Designing a minibinder against small ribosomal subunit protein uS8A

Target, small ribosomal subunit protein uS8A: MVRMNVLADALKCINNAEKRGKRQVLLRPCSKVIIKFLTVMMKHGYIGEFEIVDDHRSGKIVVNLTGRLNKCGVISPRFDVPINDIEKWTNNLLPSRQFGYVVLTTSGGIMDHEEARRKHLGGKILGFFF

Starting binder: PYELTEEELKNYKRLMKEYGFDLDKMDKNSKEYKEFIELARVFQKEFGNNPNFEGAFRFILRLIRFGLISPQGLIEILKQ

Predicted structure:
């Protein structure tokens, strides 16, 4: 296991399950980072609700899939993104309907770029989904 | 990877140019050119029939333009 990156493995499982047309996926281990990333995805309707199963070990997560998610992934290495750069990202050269979300680790927690913008927080890029 | 039609390639080059990646000005033997062509091929295979494919492609081009990920990094994720 190269990782260390349980989030990347969890997102890969989700991608594979969505590609196969499955309605649910089981993730392990359960971690705070995974839960927070899934919460952002659920907030925007890219996945359904998920349940945390306490197995008195590392835990498991059952995620309901909607079929709306095209891809999610972890970006490595994590680059610092100041708040002004988040503004530039949202106001790209060609104004168009926003598609996809960038997820950041900030001093206020893990959140999408829209929330980080509203809270005037910069942070490090964690990943994306679209 | 599979081959893009001339029309598909023209469309991807147009989108890439919108974000500052002008493939017509690149050396066709360069690693950069080949990576962008491969990115387009992979994206077309995975999302060519997606009704939001242009929005999705613009999103990943924005990731590349702001230095958050390389074309090769995206190719690897998209193939998963």
């Amino acid at each position: 296991m190269v990782r260390m990156n349980v989030l990347a493995d969890a997102l890969k499982c989700i991608n594979n399950a969505e590609k196969r047309g499955k309605r649910q996926v089981l993730l392990r281990p359960c971690s705070k980072v995974i839960i927070k990333f899934l919460t952002v995805m659920m907030k925007h309707g890219y996945i359904g609700e998920f349940e945390i199963v306490d197995d008195h070990r590392s835990g498991k997560i059952v995620v309901n899939l909607t079929g709306r998610l095209n891809k999610c992934g972890v970006i490595s290495p994590r680059f610092d993104v100041p708040i002004n750069d988040i503004e530039k990202w949202t106001n790209n050269l060609l104004p168009s309907r926003q598609f996809g979300y960038v997820v950041l680790t900030t001093s206020g927690g893990i959140m999408d770029h829209e929330e980080a913008r509203r809270k005037h927080l910069g942070g490090k890029i964690l990943g994306f989904f679209f | 990877p599979y081959e893009l039609t001339e029309e598909e390639l023209k469309n991807y080059k147009r989108l890439m140019k919108e974000y500052g990646f002008d493939l017509d000005k690149m050396d066709k033997n360069s690693k950069e050119y080949k990576e962008f062509i491969e990115l387009a091929r992979v994206f077309q295979k995975e999302f060519g029939n997606n009704p939001n494919f242009e929005g999705a492609f613009r999103f990943i081009l924005r990731l590349i333009r702001f230095g958050l990920i390389s074309p090769q990094g995206l190719i690897e994720i998209l193939k998963q």

All structures and binding changes described here were predicted by computation, not observed in experiments.

1. The first mutant was A56V/L78Y. In the binder, A56 on helix 3 lay against target F99 and F130, while L78 on helix 4 made a backbone hydrogen bond to target K71. What the pair did, basically, was sharply reduce predicted binding. No reliable bound arrangement emerged, so neither change could be singled out. The starting design remained the current lead.

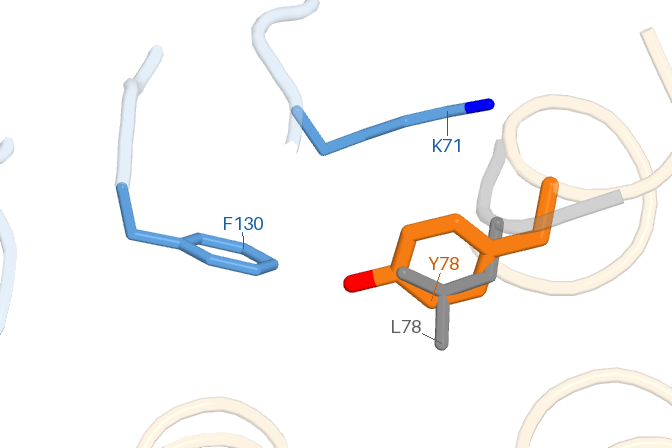
L78Y near target K71 and F130, with the old side chain in gray, the new one in orange and target residues in blue. Throughout, dashed lines are the polar contacts of just the one model drawn; the discussion ignores those that don't recur across predictions.

2. R62M replaced a helix 3 arginine that rested on target W89. Taken on its own, the change appeared to favor binding in the model. Methionine kept the same contact, and its flexible, uncharged side chain probably suited the aromatic surface better. This mutant became the current lead.

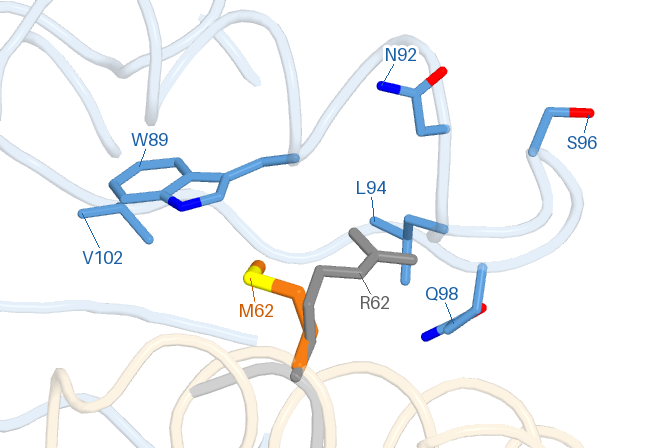
R62M with target W89, N92, L94 and their neighbors.

3. M62Y put an aromatic ring in place of that methionine beside target W89. It seemed to leave predicted affinity far lower. Tyrosine reached target W89, L93 and L94, but binder F66 lost its contact with target K88, and binder Q80 its backbone hydrogen bond to target K71. The rigid ring may have shifted the binder out of position. Methionine was kept.

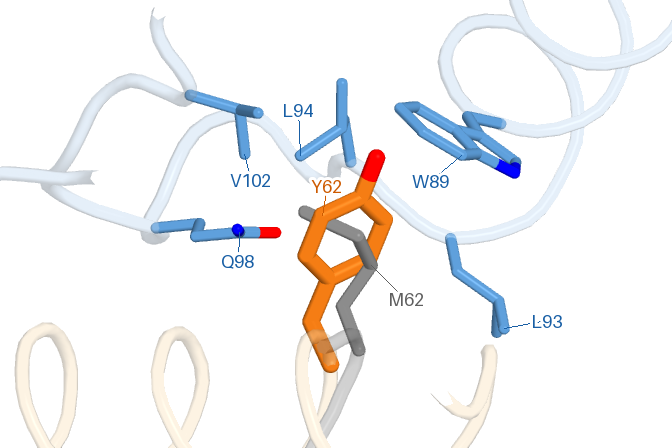
M62Y with target W89, L93, L94, Q98 and V102.

4. F47D/F66W altered two binder phenylalanines: F47 on helix 2 touched target N70 and F130, and F66 on helix 3 touched target K88, W89 and L93. With both changes, affinity was expected to decrease. D47 only grazed target N70, while W66 met target K88, W89 and N92. Losing the aromatic contact with F130 was a plausible cause, though neither change was tested alone. Both were dropped.

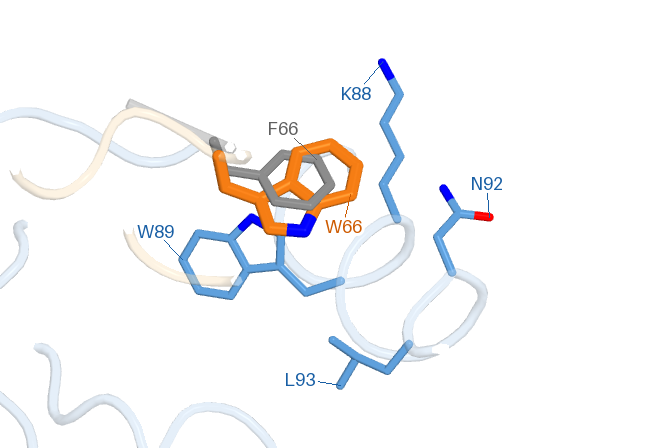
F66W with target K88, W89, N92 and L93.

5. F66E placed an acid where the phenylalanine had touched target K88, W89 and L93. What it did, essentially, was leave predicted binding as it was. Glutamate stayed against W89 and formed a salt bridge with K88, which perhaps made up for the lost hydrophobic contact. The current lead was unchanged.

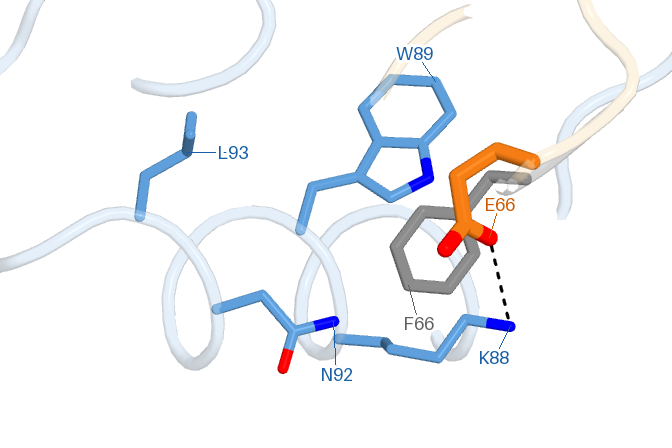
F66E with target K88, W89, N92 and L93.

6. A56P/F66E combined that glutamate with a proline early in helix 3. In the current lead, A56 touched target F130, and F66 still lay against target K88, W89 and L93. Taken together, the changes appeared to favor modelled binding. P56 contacted target F99 and F130, and E66 again paired with K88. Binder L74 reached target F128, although binder N50 lost its hydrogen bond to target N70. Since F66E alone had been neutral, the gain probably came from proline or from the combination. Proline is often tolerated in a helix's first turn, and its ring offers a compact nonpolar surface. Both changes were carried forward.

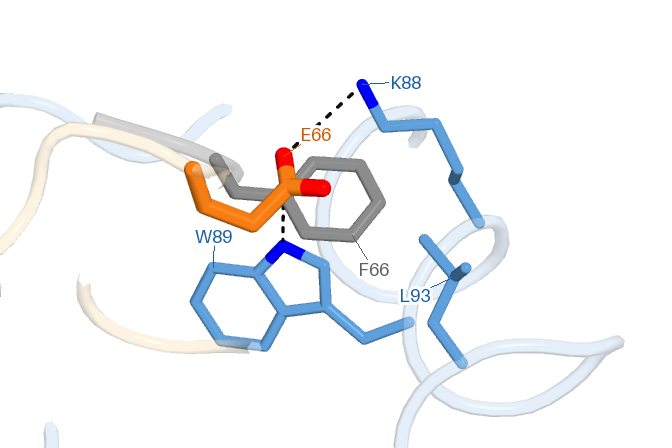
F66E with target K88, W89 and L93.

7. F43H changed a helix 2 residue that leaned on target F130. It seemed to leave computed affinity lower. Histidine made no lasting contact with the target, suggesting that a smaller, more polar ring could not stand in for phenylalanine here. F43 stayed.

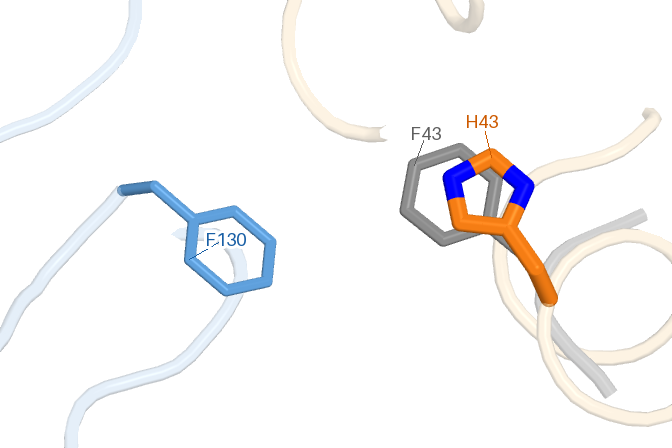
F43H beside target F130.

8. G55L/L63W enlarged two helix 3 residues: G55 had only brushed target F99, and L63 sat against target F128. With this pair, affinity was predicted to fall steeply. The model found no dependable way to seat the binder. Crowding was a reasonable guess, but it could have arisen at either site. The current lead stood.

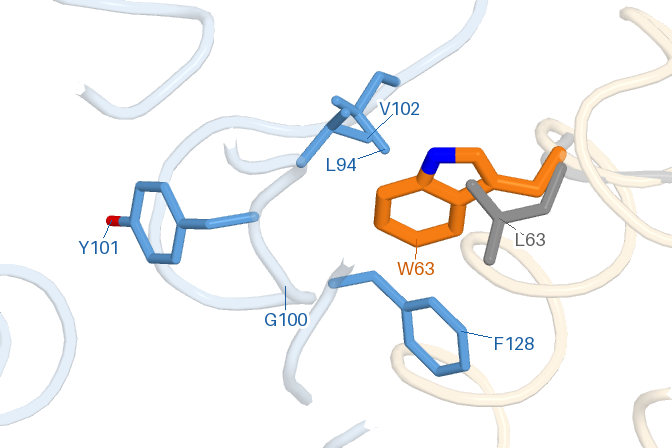
L63W, with the mutant laid onto the earlier design's pose, near target L94, G100, Y101, V102 and F128.

9. G55D/I60D introduced aspartates on helix 3, at the glycine skirting target F99 and the isoleucine touching target F130. What the pair did, in short, was greatly weaken predicted binding. Again no trustworthy complex emerged. Burying charge against aromatic rings is generally costly, which might explain the loss, but the two effects could not be separated. Neither change was kept.

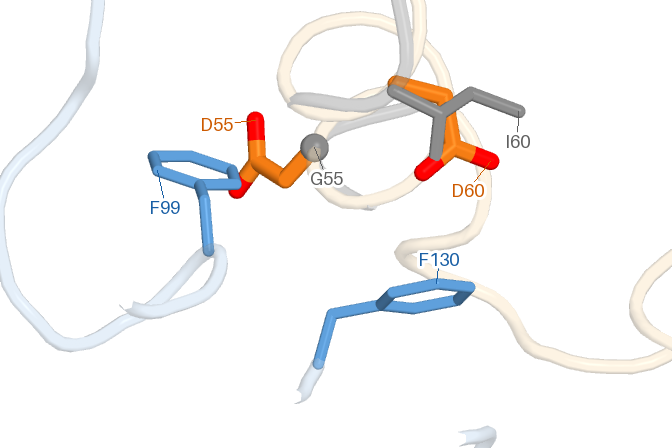
I60D and G55D, with the mutant laid onto the earlier design's pose, near target F99 and F130.

10. I77W changed a helix 4 residue whose partner was target F128. By itself, it appeared to favor binding in the prediction. Tryptophan spread across target K71, C72, G73, I75, F128 and F130, and hydrogen-bonded to the target backbone at G73 and V74. Binder N50 regained its bond to target N70, and binder Q80 bonded to the backbone of target V74. Meanwhile, binder E66 traded its salt bridge for contact with target N92, and binder F59 and M62 came away from target F128 and W89, respectively. The large ring probably covered strand surface that isoleucine could not reach, outweighing those losses. This mutant became the current lead.

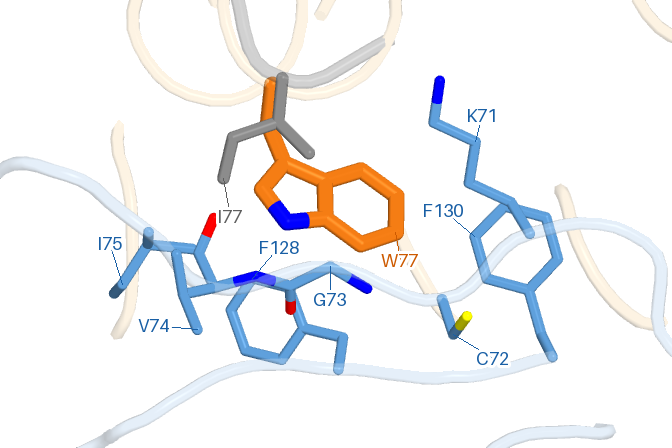
I77W, with the old binder laid onto the new pose, near target K71 through I75, F128 and F130.

11. L68Q altered the binder loop after helix 3, where leucine nestled among target F79, W89 and I125. It seemed to leave predicted affinity much lower. Glutamine kept W89 and I125 but lost F79, and the hydrogen bonds from binder W77 to target G73 and binder Q80 to target V74 disappeared. Despite added contacts elsewhere with target F128 and W89, a polar amide was apparently a poor match for this hydrophobic patch. Leucine was retained.

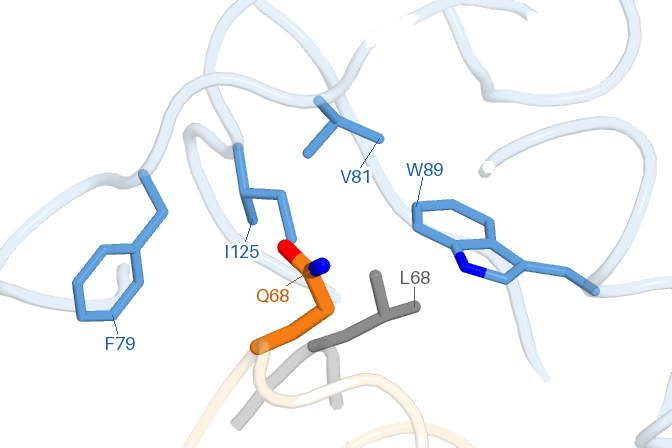
L68Q with target F79, V81, W89 and I125.

12. E66R reversed the charge of a binder residue that touched target W89 and hydrogen-bonded to target N92. In the event of this change, affinity was expected to decrease. Arginine contacted target K88, W89 and N92 and bonded to the K88 backbone, but the same W77 and Q80 bonds were lost as with L68Q. Placing a positive charge beside a lysine may also have hurt. Glutamate stayed.

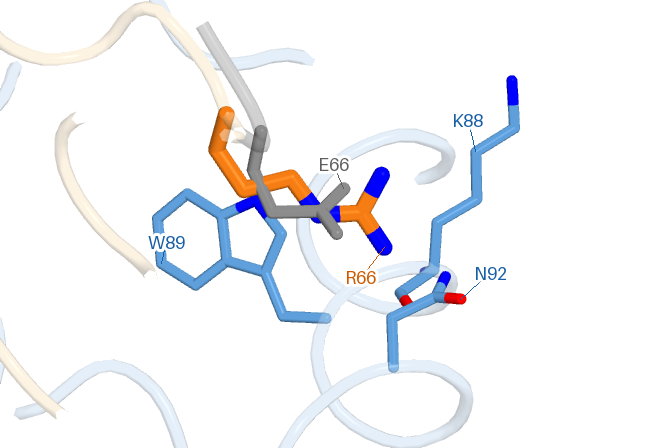
E66R with target K88, W89 and N92.

13. E18R reversed a charge on binder helix 1, at a position with no persistent target contact. What it did, basically, was leave computed binding about the same. Arginine found no stable partner either, consistent with a site outside the interface. The change was not adopted.

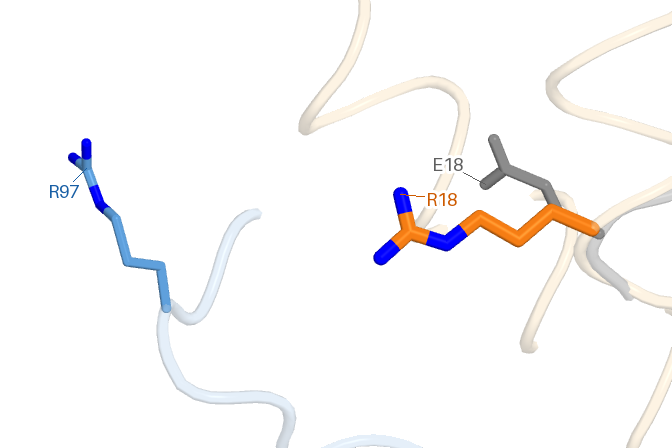
E18R with target R97.

14. L63F exchanged the helix 3 leucine on target F128 for an aromatic residue. Taken alone, it appeared to strongly disfavor modelled binding. Phenylalanine touched target V102 as well as F128, but binder I69 lost F128. Binder E66 switched from target N92 back to K88, and binder F59 and M62 recovered their earlier contacts. These exchanges did not clearly explain so large a loss, though the poor result of G55L/L63W also fitted a site with little spare room. L63 was kept.

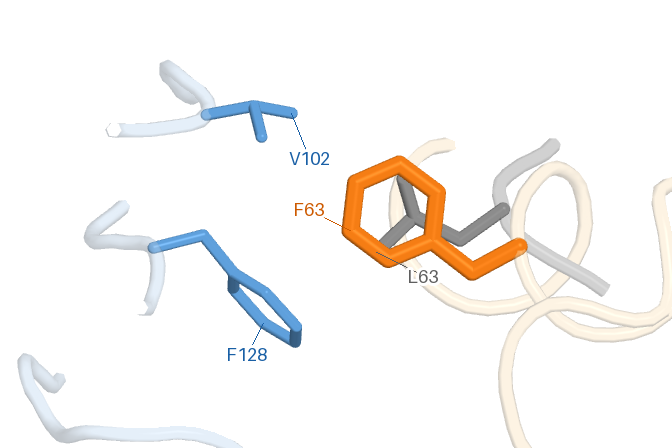
L63F with target V102 and F128.

15. I64V shortened a helix 3 side chain that had no regular partner on the target. It seemed to leave predicted affinity about where it was. Valine likewise stayed clear of the target, so the missing methyl group probably mattered little. The current lead remained.

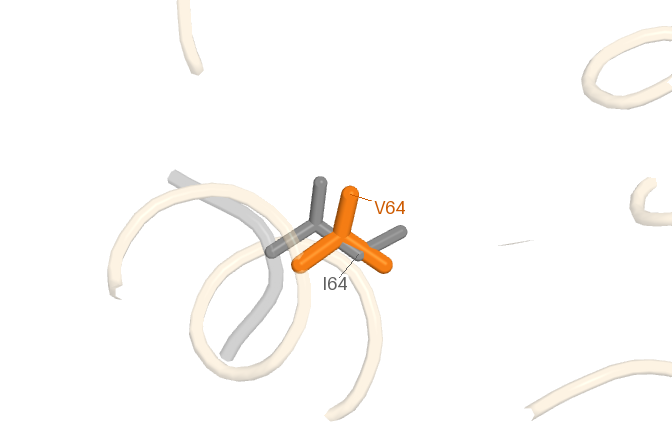
I64V, with no target residue close enough to be drawn.

16. F53Y/I60V changed two helix 3 residues: F53 had no sustained target contact, and I60 rested on target F130. With both changes, affinity was expected to stay roughly put. Y53 remained off the interface and V60 still reached F130, suggesting that a smaller nonpolar residue sufficed there. Neither change was carried forward.

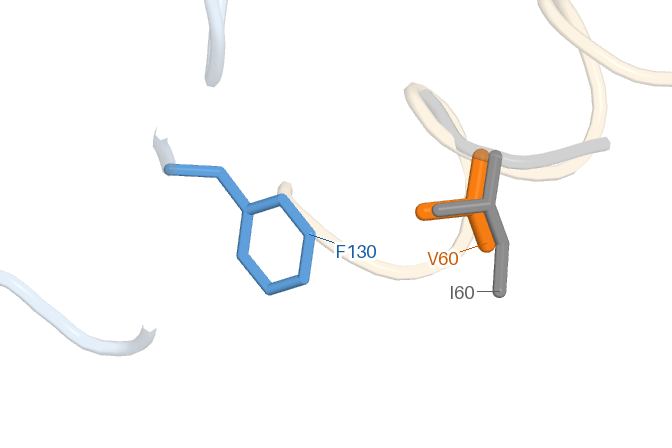
I60V beside target F130.

The best design overall was mutant 10, which carried A56P/R62M/F66E/I77W. It was predicted to bind far better than the starting design, with a confidently modelled interface.

Final binder: PYELTEEELKNYKRLMKEYGFDLDKMDKNSKEYKEFIELARVFQKEFGNNPNFEGPFRFILMLIREGLISPQGLIEWLKQ

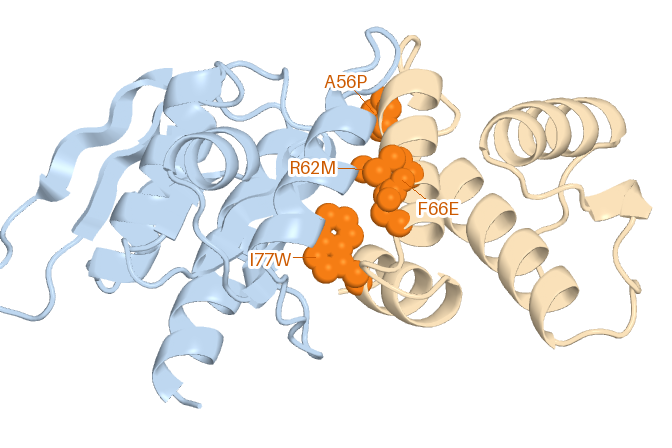
The whole final complex, with the target in pale blue, the binder in pale orange and side chains that differ from the start as orange spheres.

The predictions favored a largely hydrophobic binder face over the target's exposed aromatic residues. Binder F43, F47, P56, F59 and I60 gathered around target F130, with F59 also covering target F99 through V102. The model preferred phenylalanine to histidine at 43, favored proline at 56 alongside E66, and accepted isoleucine or valine at 60. Leucine suited both binder position 63, against target F128, and position 68, against target F79, W89 and I125. Flexible, uncharged methionine did best at 62. Extra bulk paid off at 77, where tryptophan combined broad contact with hydrogen bonds to the target backbone. Binder position 66 accepted phenylalanine or glutamate, while the changes at 18, 53 and 64 made little apparent difference.

The predictions argued against polar replacements at binder positions 43 and 68, aromatic rings at 62 and 63, and arginine at 66. Aspartates near target F99 and F130 were also suspect, though tested only in paired changes. A side chain that touched more of the target was not necessarily better, so each change had to be judged by its effect on the whole interface.